Minibinder design against a heavy metal-associated domain protein from Eubacteriales

Target sequence: MEKTMKIEGMMCGHCEATVKKTLEAIDGVSAAKVSHEEDKAIVMLSKEVSDKTLKNAVEEKDYKVLEIQ

Starting design, an 88-residue minibinder: SEEARIEREIARLFKQIGRYGEQISANLEARDTAAVRELLELLEDSLEELEPYRGVEAAGLALRNQRSFIREFREELAAQEANPAALN

Modelled complex:
Amino acid sequence: MEKTMKIEGMMCGHCEATVKKTLEAIDGVSAAKVSHEEDKAIVMLSKEVSDKTLKNAVEEKDYKVLEIQ
Amino acid sequence: SEEARIEREIARLFKQIGRYGEQISANLEARDTAAVRELLELLEDSLEELEPYRGVEAAGLALRNQRSFIREFREELAAQEANPAALN
């Protein structure tokens, strides 16, 4: 099960690493592929995780989540 | 227009900030503490240049997340400076 997050404000690989760590720390997230060049993260889920949970975690690190699909 | 000029200036600063962040990470990995220290000053200067635009949402968020990175980078720099002989 995958969700794609559109994330504004990542400027380099260190930004990607922060977002990846943050997402992978959530119970139910098995992996995240983050790209600052594409402004997105692909989130692989092992169980149901709400869009709100994903969004709140990323925005707590001072990035903006524009949408989740 | 003034709005367009501001957007171009923010975009220029974002590219600059991203490049400094990449260079800091690479030089921490290489344990070149002198380079890291210099790059951190450049990153801080870039954030001061961005400060007048903090009312723009993207710039305000960047100021917050990049200042967090600077704290992390400075902690690692201090750890490396305390133990320079342990390095490869």

The site on the target comprised loop residues G9, M11, C12, H36, D62 and Y63, helical residues G13, H14, C15, T18 and K61, and K64 on a strand. The starting binder met it with helices 1 and 3. Binder F14, I17 and Q66 packed around target M11, while binder E22 lay against target C12 and hydrogen-bonded to the backbone of G13. Binder F69 covered target H14, C15 and T18, with binder E72 and F73 also meeting that histidine. Binder L61, R64 and N65 gathered around target D62, and binder E57 formed a salt bridge with target K64.

All structures and binding effects described here were computed, and none has been checked by experiment. Each variant was made by mutating the working design, meaning the best binder up to that point, and was compared with it.

Variant 1. When E to D at position 22 and E to A at position 57 were introduced into the starting design, predicted binding was weakened. In helix 1, the shorter D22 kept the hydrogen bond to the backbone of target G13 but no longer packed against C12. In helix 3, A57 had no charge to pair with target K64, so that salt bridge disappeared. Binder L61 also came away from target D62, while binder N65 gained a hydrogen bond to the backbone of target G9. The lost charge pair was a plausible cause, although the two mutations were not tested separately. Neither was kept.

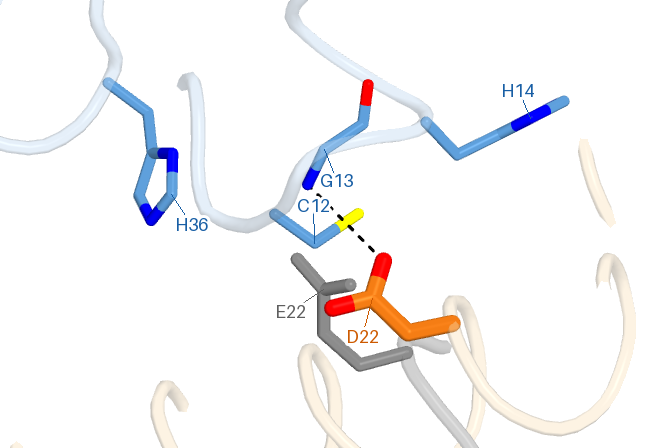
E to D at position 22 near target C12, G13, H14 and H36, with the old side chain in gray, the new one in orange and target residues in blue. Each close-up shows one of several predicted models, with close polar atoms joined by dashes; the text counts only contacts that most of the models share.

Variant 2. Relative to the working design, E to S at position 22 with R to K at position 64 gave a roughly equivalent binder in the predictions. The small S22 only grazed target C12 and G13, without the earlier hydrogen bond. Binder K64, in helix 3, still lay against target D62 but did not form the salt bridge that arginine had. Neither polar contact therefore seemed essential, which pointed toward position 57 as the larger problem in variant 1. The working design was unchanged.

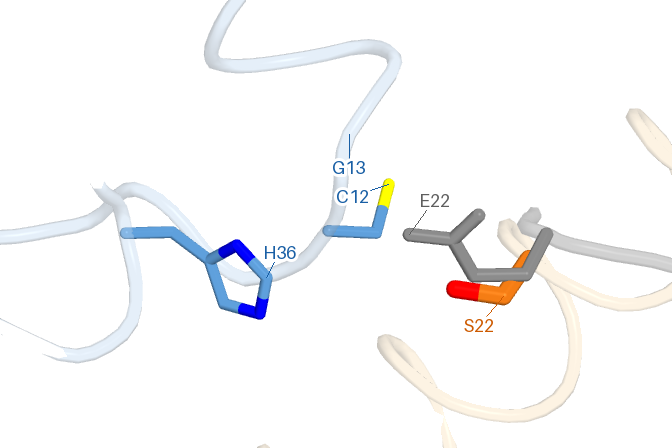
E to S at position 22, beside target C12, G13 and H36.

Variant 3. With S to D at position 25 and A to P at position 58, predicted binding went down. Position 25, in helix 1, brushed target H14 both before and after. P58 packed against target E8, which alanine had only skimmed, and binder L61 and N65 gained contacts with target E8 and G9, respectively. However, binder E22 lost its hold on target C12 and G13, and binder E57 lost its salt bridge to target K64. Proline lacks the backbone NH that a helix uses for hydrogen bonding, so it may have disturbed helix 3 and shifted the interface. The variant was set aside.

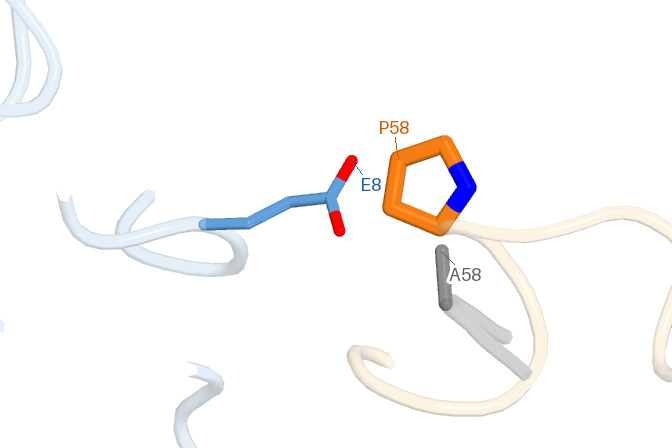
A to P at position 58, next to target E8.

Variant 4. D to G at position 45 together with F to L at position 69 probably improved binding, according to the models. Position 45, in helix 2, had no lasting contact with the target in either form. In helix 3, F69 had spread across target H14, C15 and T18, whereas L69 packed against H14 alone. The contacts did not explain the gain directly. One possibility was that the aromatic ring crowded this part of the site, though a contribution from G45 could not be excluded. Both mutations were carried into the new working design.

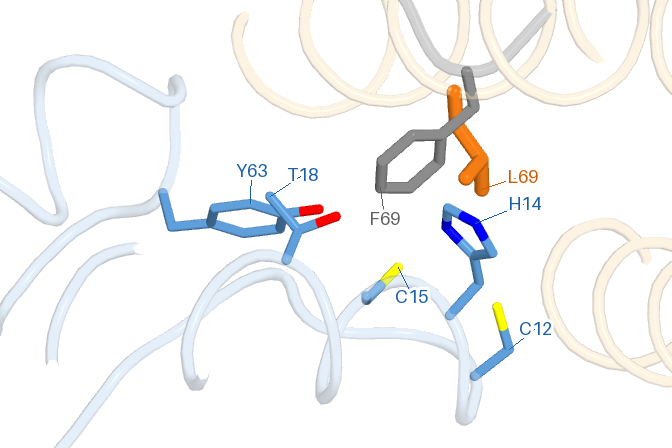
F to L at position 69, with target C12, H14, C15, T18 and Y63.

Variant 5. When I to F at position 17 and G to I at position 21 were introduced, predicted binding was greatly weakened. Both positions lay in helix 1, where I17 had packed against target M11 and G21 had sat just within reach of target C12. The variant could not be placed reliably on the target, so its contacts were unknown. Both mutations added bulk facing the same target loop, and there may have been too little room for it. They were discarded.

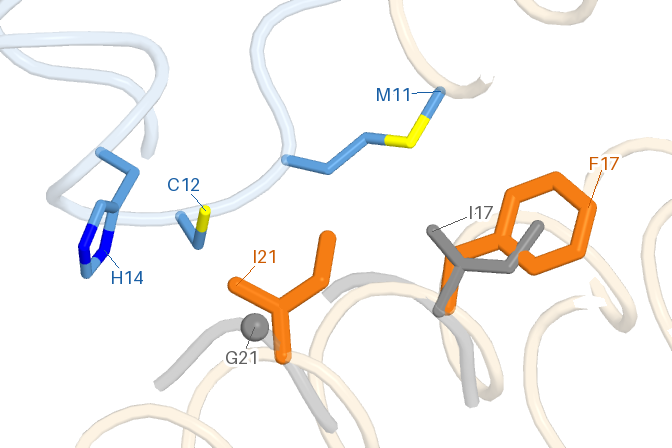
I to F at position 17 and G to I at position 21, facing target M11, C12 and H14.

Variant 6. Compared with the working design, N to D at position 65 with E to L at position 72 made a much poorer predicted binder. In helix 3, N65 had hydrogen-bonded to the backbone of target D62 and packed against D62 and Y63. E72 made only glancing contact with target H14 and T18 in this working design. No dependable model of the complex emerged. Aspartate is about the size of asparagine but lacks its hydrogen-bond donor, and it would put a negative charge beside target D62. That made position 65 the likelier culprit, and neither mutation was retained.

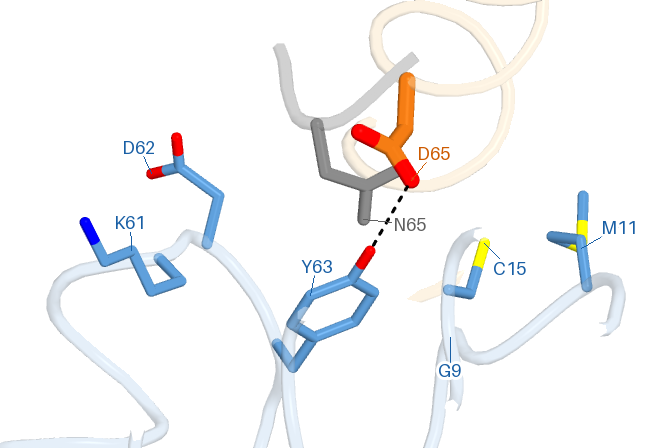
N to D at position 65, among target G9, M11, C15, K61, D62 and Y63.

Variant 7. With E to A at position 57 and E to D at position 72, modeled binding fell sharply. A57 again gave up the salt bridge to target K64, and the shorter D72 lost the light contact that glutamate had made with target H14 and T18. The two positions lay at opposite ends of the binding stretch of helix 3, so both ends may have loosened together. The result fitted variant 1 in suggesting that E57 mattered. The working design stayed as it was.

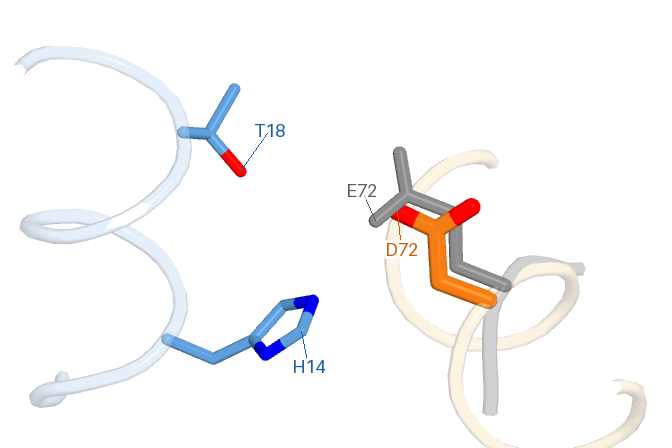
E to D at position 72, near target H14 and T18.

Variant 8. A to G at position 62 plus F to N at position 73 probably impaired binding severely, judging by the prediction. Binder position 62 only grazed target M11 as either residue. F73 had packed against target H14, but the smaller, polar N73 scarcely reached it. Losing the ring that covered the histidine was the visible change, although glycine could also have made helix 3 less stable. Both mutations were dropped.

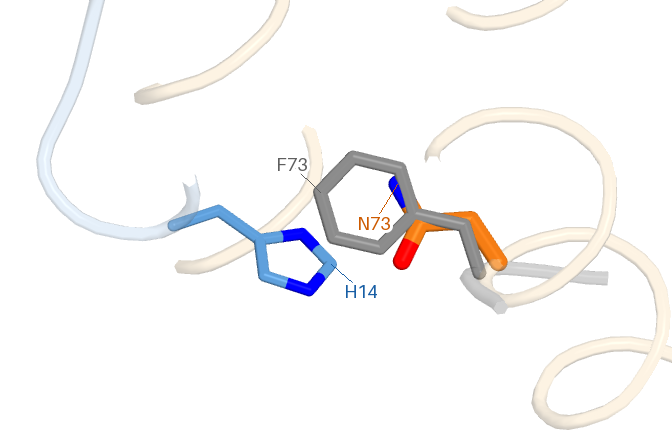
F to N at position 73, beside target H14.

Variant 9. When F to I at position 14 and S to N at position 25 were introduced into helix 1, binding was predicted to be much weaker. Binder F14 had packed against target M11, and S25 had lightly touched target H14. The modeling found no convincing placement for the variant. Methionine packs well against aromatic rings, and the shorter, branched isoleucine may have been a poor substitute, though N25 could have contributed. The variant was not taken forward.

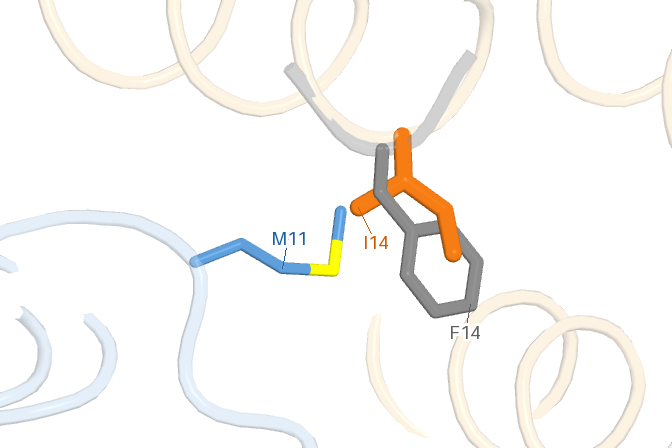
F to I at position 14, next to target M11.

Variant 10. Relative to the working design, F to M at position 14 with L to N at position 61 gave a poorer predicted binder. Binder M14 still packed against target M11, and binder N61, in helix 3, still packed against target D62. With the same partners in place, the contacts offered no clear explanation. A flexible methionine and a polar asparagine may simply have packed less snugly than the ring and the leucine they replaced. Neither was kept.

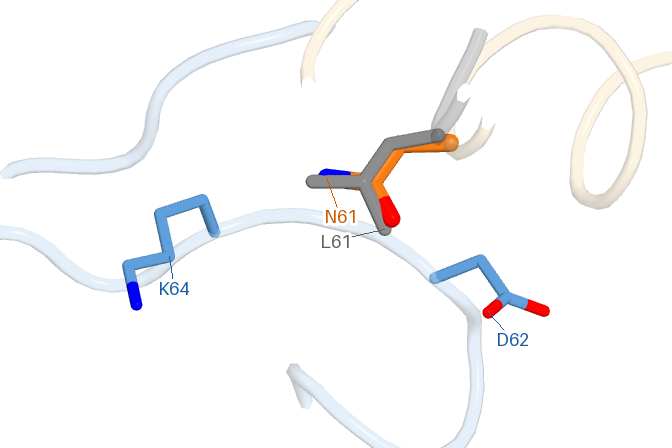
L to N at position 61, near target D62 and K64.

Variant 11. With A to N at position 58 and E to H at position 72, predicted binding decreased. N58 skimmed target E8 as alanine had. H72 remained in faint contact with target H14 but not T18, and binder S25 gained a hydrogen bond to target H14. These small shifts did not account well for the result. Asparagine favors helices less than alanine does, and removing the negative charge beside the target histidine may also have been costly. The working design was retained.

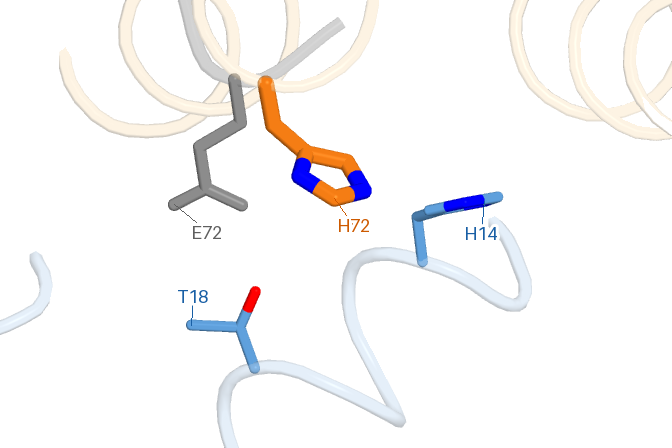
E to H at position 72, alongside target H14 and T18.

Variant 12. N to Q at position 65 combined with E to K at position 72 probably caused a large loss of binding in the modeling. The complex was too uncertain for new contacts to be read. Glutamine keeps the amide of asparagine but is one carbon longer, which may have misplaced it for the hydrogen bond to the backbone of target D62. Lysine also reversed the charge near target H14, so either mutation could have been responsible. Both were rejected.

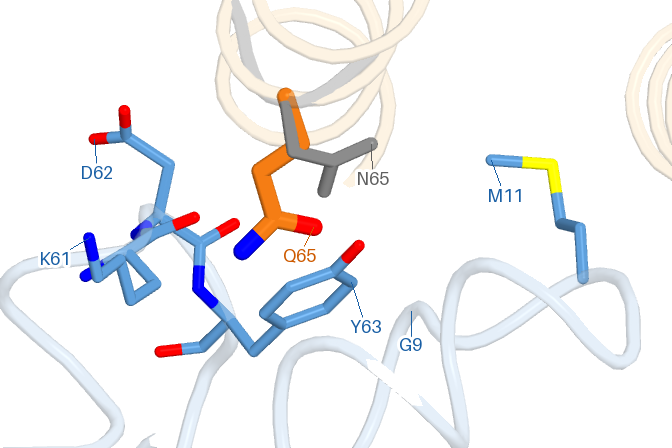
N to Q at position 65, with the variant laid onto the earlier design's pose, among target G9, M11, K61, D62 and Y63.

Variant 13. When E to T at position 22 and Q to R at position 66 were introduced, computed binding was strongly weakened. Binder E22 had contacted target C12 and G13, and Q66, in helix 3, had packed against target M11. No reliable bound arrangement was obtained. Since serine had been tolerated at position 22 in variant 2, suspicion fell mainly on the long, charged arginine entering the group of side chains around target M11. Threonine's branching could also have played a part. The variant was set aside.

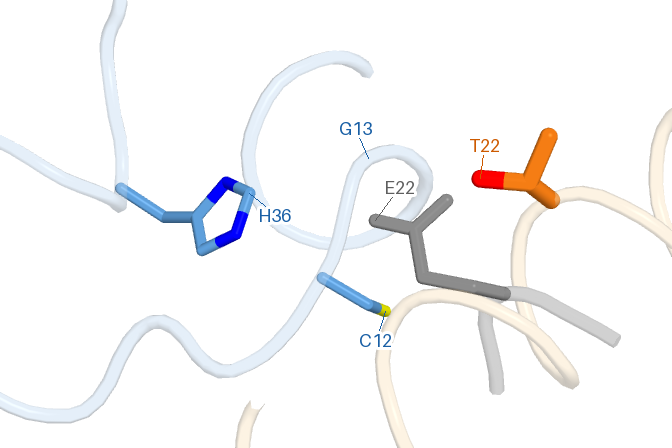
E to T at position 22, near target C12, G13 and H36.

Variant 14. Against the working design, N to Q at position 65 with I to V at position 70 made a far poorer predicted binder. Binder I70, in helix 3, had made no persistent contact with the target, whereas N65 had sat against target D62 and Y63. Once more the binder could not be positioned with confidence. This time E72 was intact and the accompanying mutation was conservative, which strengthened the inference that glutamine did not fit at position 65. Nothing was carried forward.

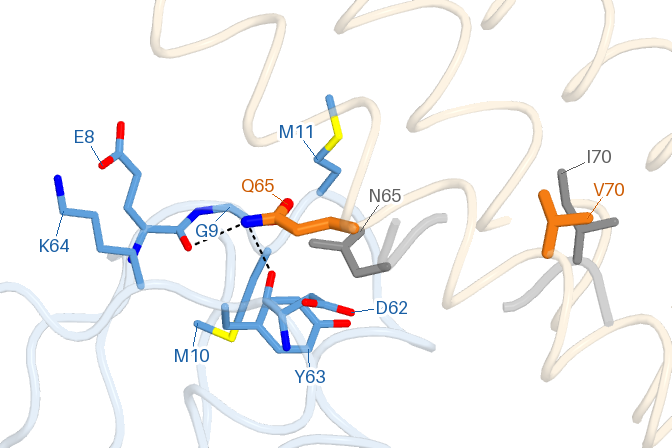
N to Q at position 65 and I to V at position 70, with target E8, G9, M10, M11, D62, Y63 and K64.

Variant 15. With N to I at position 65 and E to I at position 72, predicted binding dropped steeply. The model gave no trustworthy view of the new interface. An isoleucine side chain cannot hydrogen-bond to the backbone of target D62, and at position 72 it put a nonpolar group near target H14 and T18. Acidic, longer and nonpolar replacements for N65 had now all accompanied large losses, suggesting that both its length and its amide mattered. The working design was unchanged.

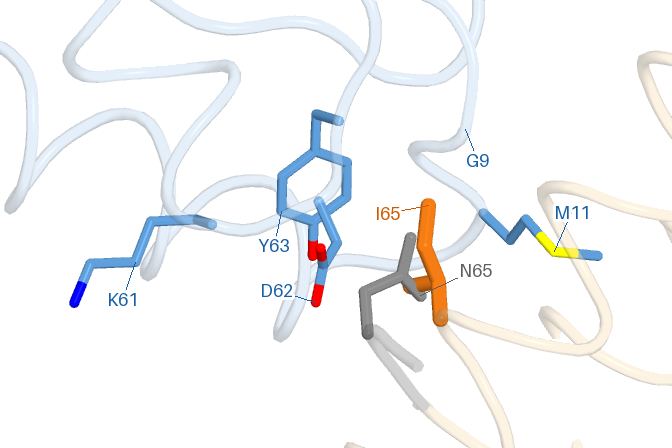
N to I at position 65, among target G9, M11, K61, D62 and Y63.

Variant 16. R to H at position 64 together with L to R at position 69 probably impaired binding heavily, as modeled. Binder R64 had packed against target D62 and formed a salt bridge with it, while L69 had packed against target H14. The variant had no well-defined position on the target. Losing that salt bridge had been tolerated in variant 2, so the large, charged arginine at position 69 was the more likely difficulty, although histidine might also have fitted badly at 64. Both were discarded.

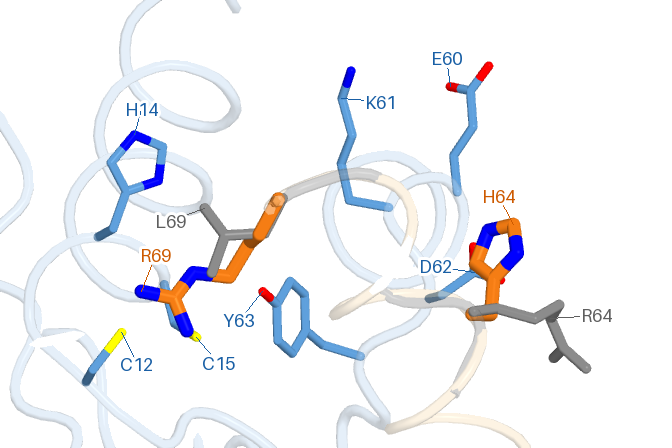
L to R at position 69 and R to H at position 64, with the variant laid onto the earlier design's pose, near target C12, H14, C15, E60, K61, D62 and Y63.

Variant 17. When L to S at position 69 and I to V at position 70 were introduced, predicted binding was greatly improved. S69 only brushed target H14, where leucine had packed against it, and V70, like I70, made no lasting target contact. In the resulting complex, binder E72 both packed against target H14 and hydrogen-bonded to it. A smaller residue at 69 may have let the histidine settle against its other partners, consistent with the gain on going from phenylalanine to leucine and the loss with arginine. The share due to V70 was not isolated. Both mutations were kept.

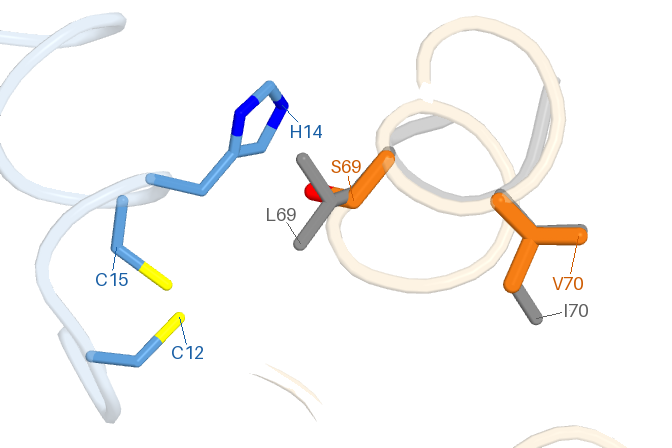
L to S at position 69 and I to V at position 70, near target C12, H14 and C15.

Variant 17 was the best design overall, with a confidently modeled interface and far better predicted binding than the start. It differed from the starting design by D to G at position 45, F to S at position 69 and I to V at position 70.

Final design: SEEARIEREIARLFKQIGRYGEQISANLEARDTAAVRELLELLEGSLEELEPYRGVEAAGLALRNQRSSVREFREELAAQEANPAALN

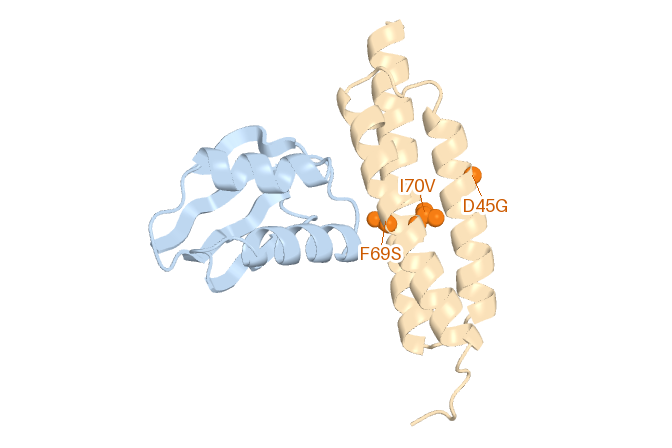
The whole final complex, with the target in pale blue, the binder in pale orange and the side chains that differ from the start as orange spheres.

Because mutations came in pairs, what this target wanted at any one position remained an inference. The predictions favored binder F14, I17 and Q66 packed around target M11, with little bulk at binder position 21. They consistently favored asparagine at binder position 65, a short amide able to hydrogen-bond to the backbone of target D62. Nearby, they favored leucine at binder position 61 and glutamate at 57 to pair with target K64. At target H14, the preferred arrangement was a glutamate at binder position 72, an aromatic ring at 73 and a small side chain at 69. The polar contacts of binder E22 and R64 appeared more dispensable.

The predictions argued against replacing binder N65, removing the charge at 57 or the ring at 73, adding bulk beside target M11 and C12, placing arginine at binder position 66 or 69, and putting proline or glycine into helix 3. More contact was not always favored: both predicted gains came in variants where binder position 69 touched less of the target.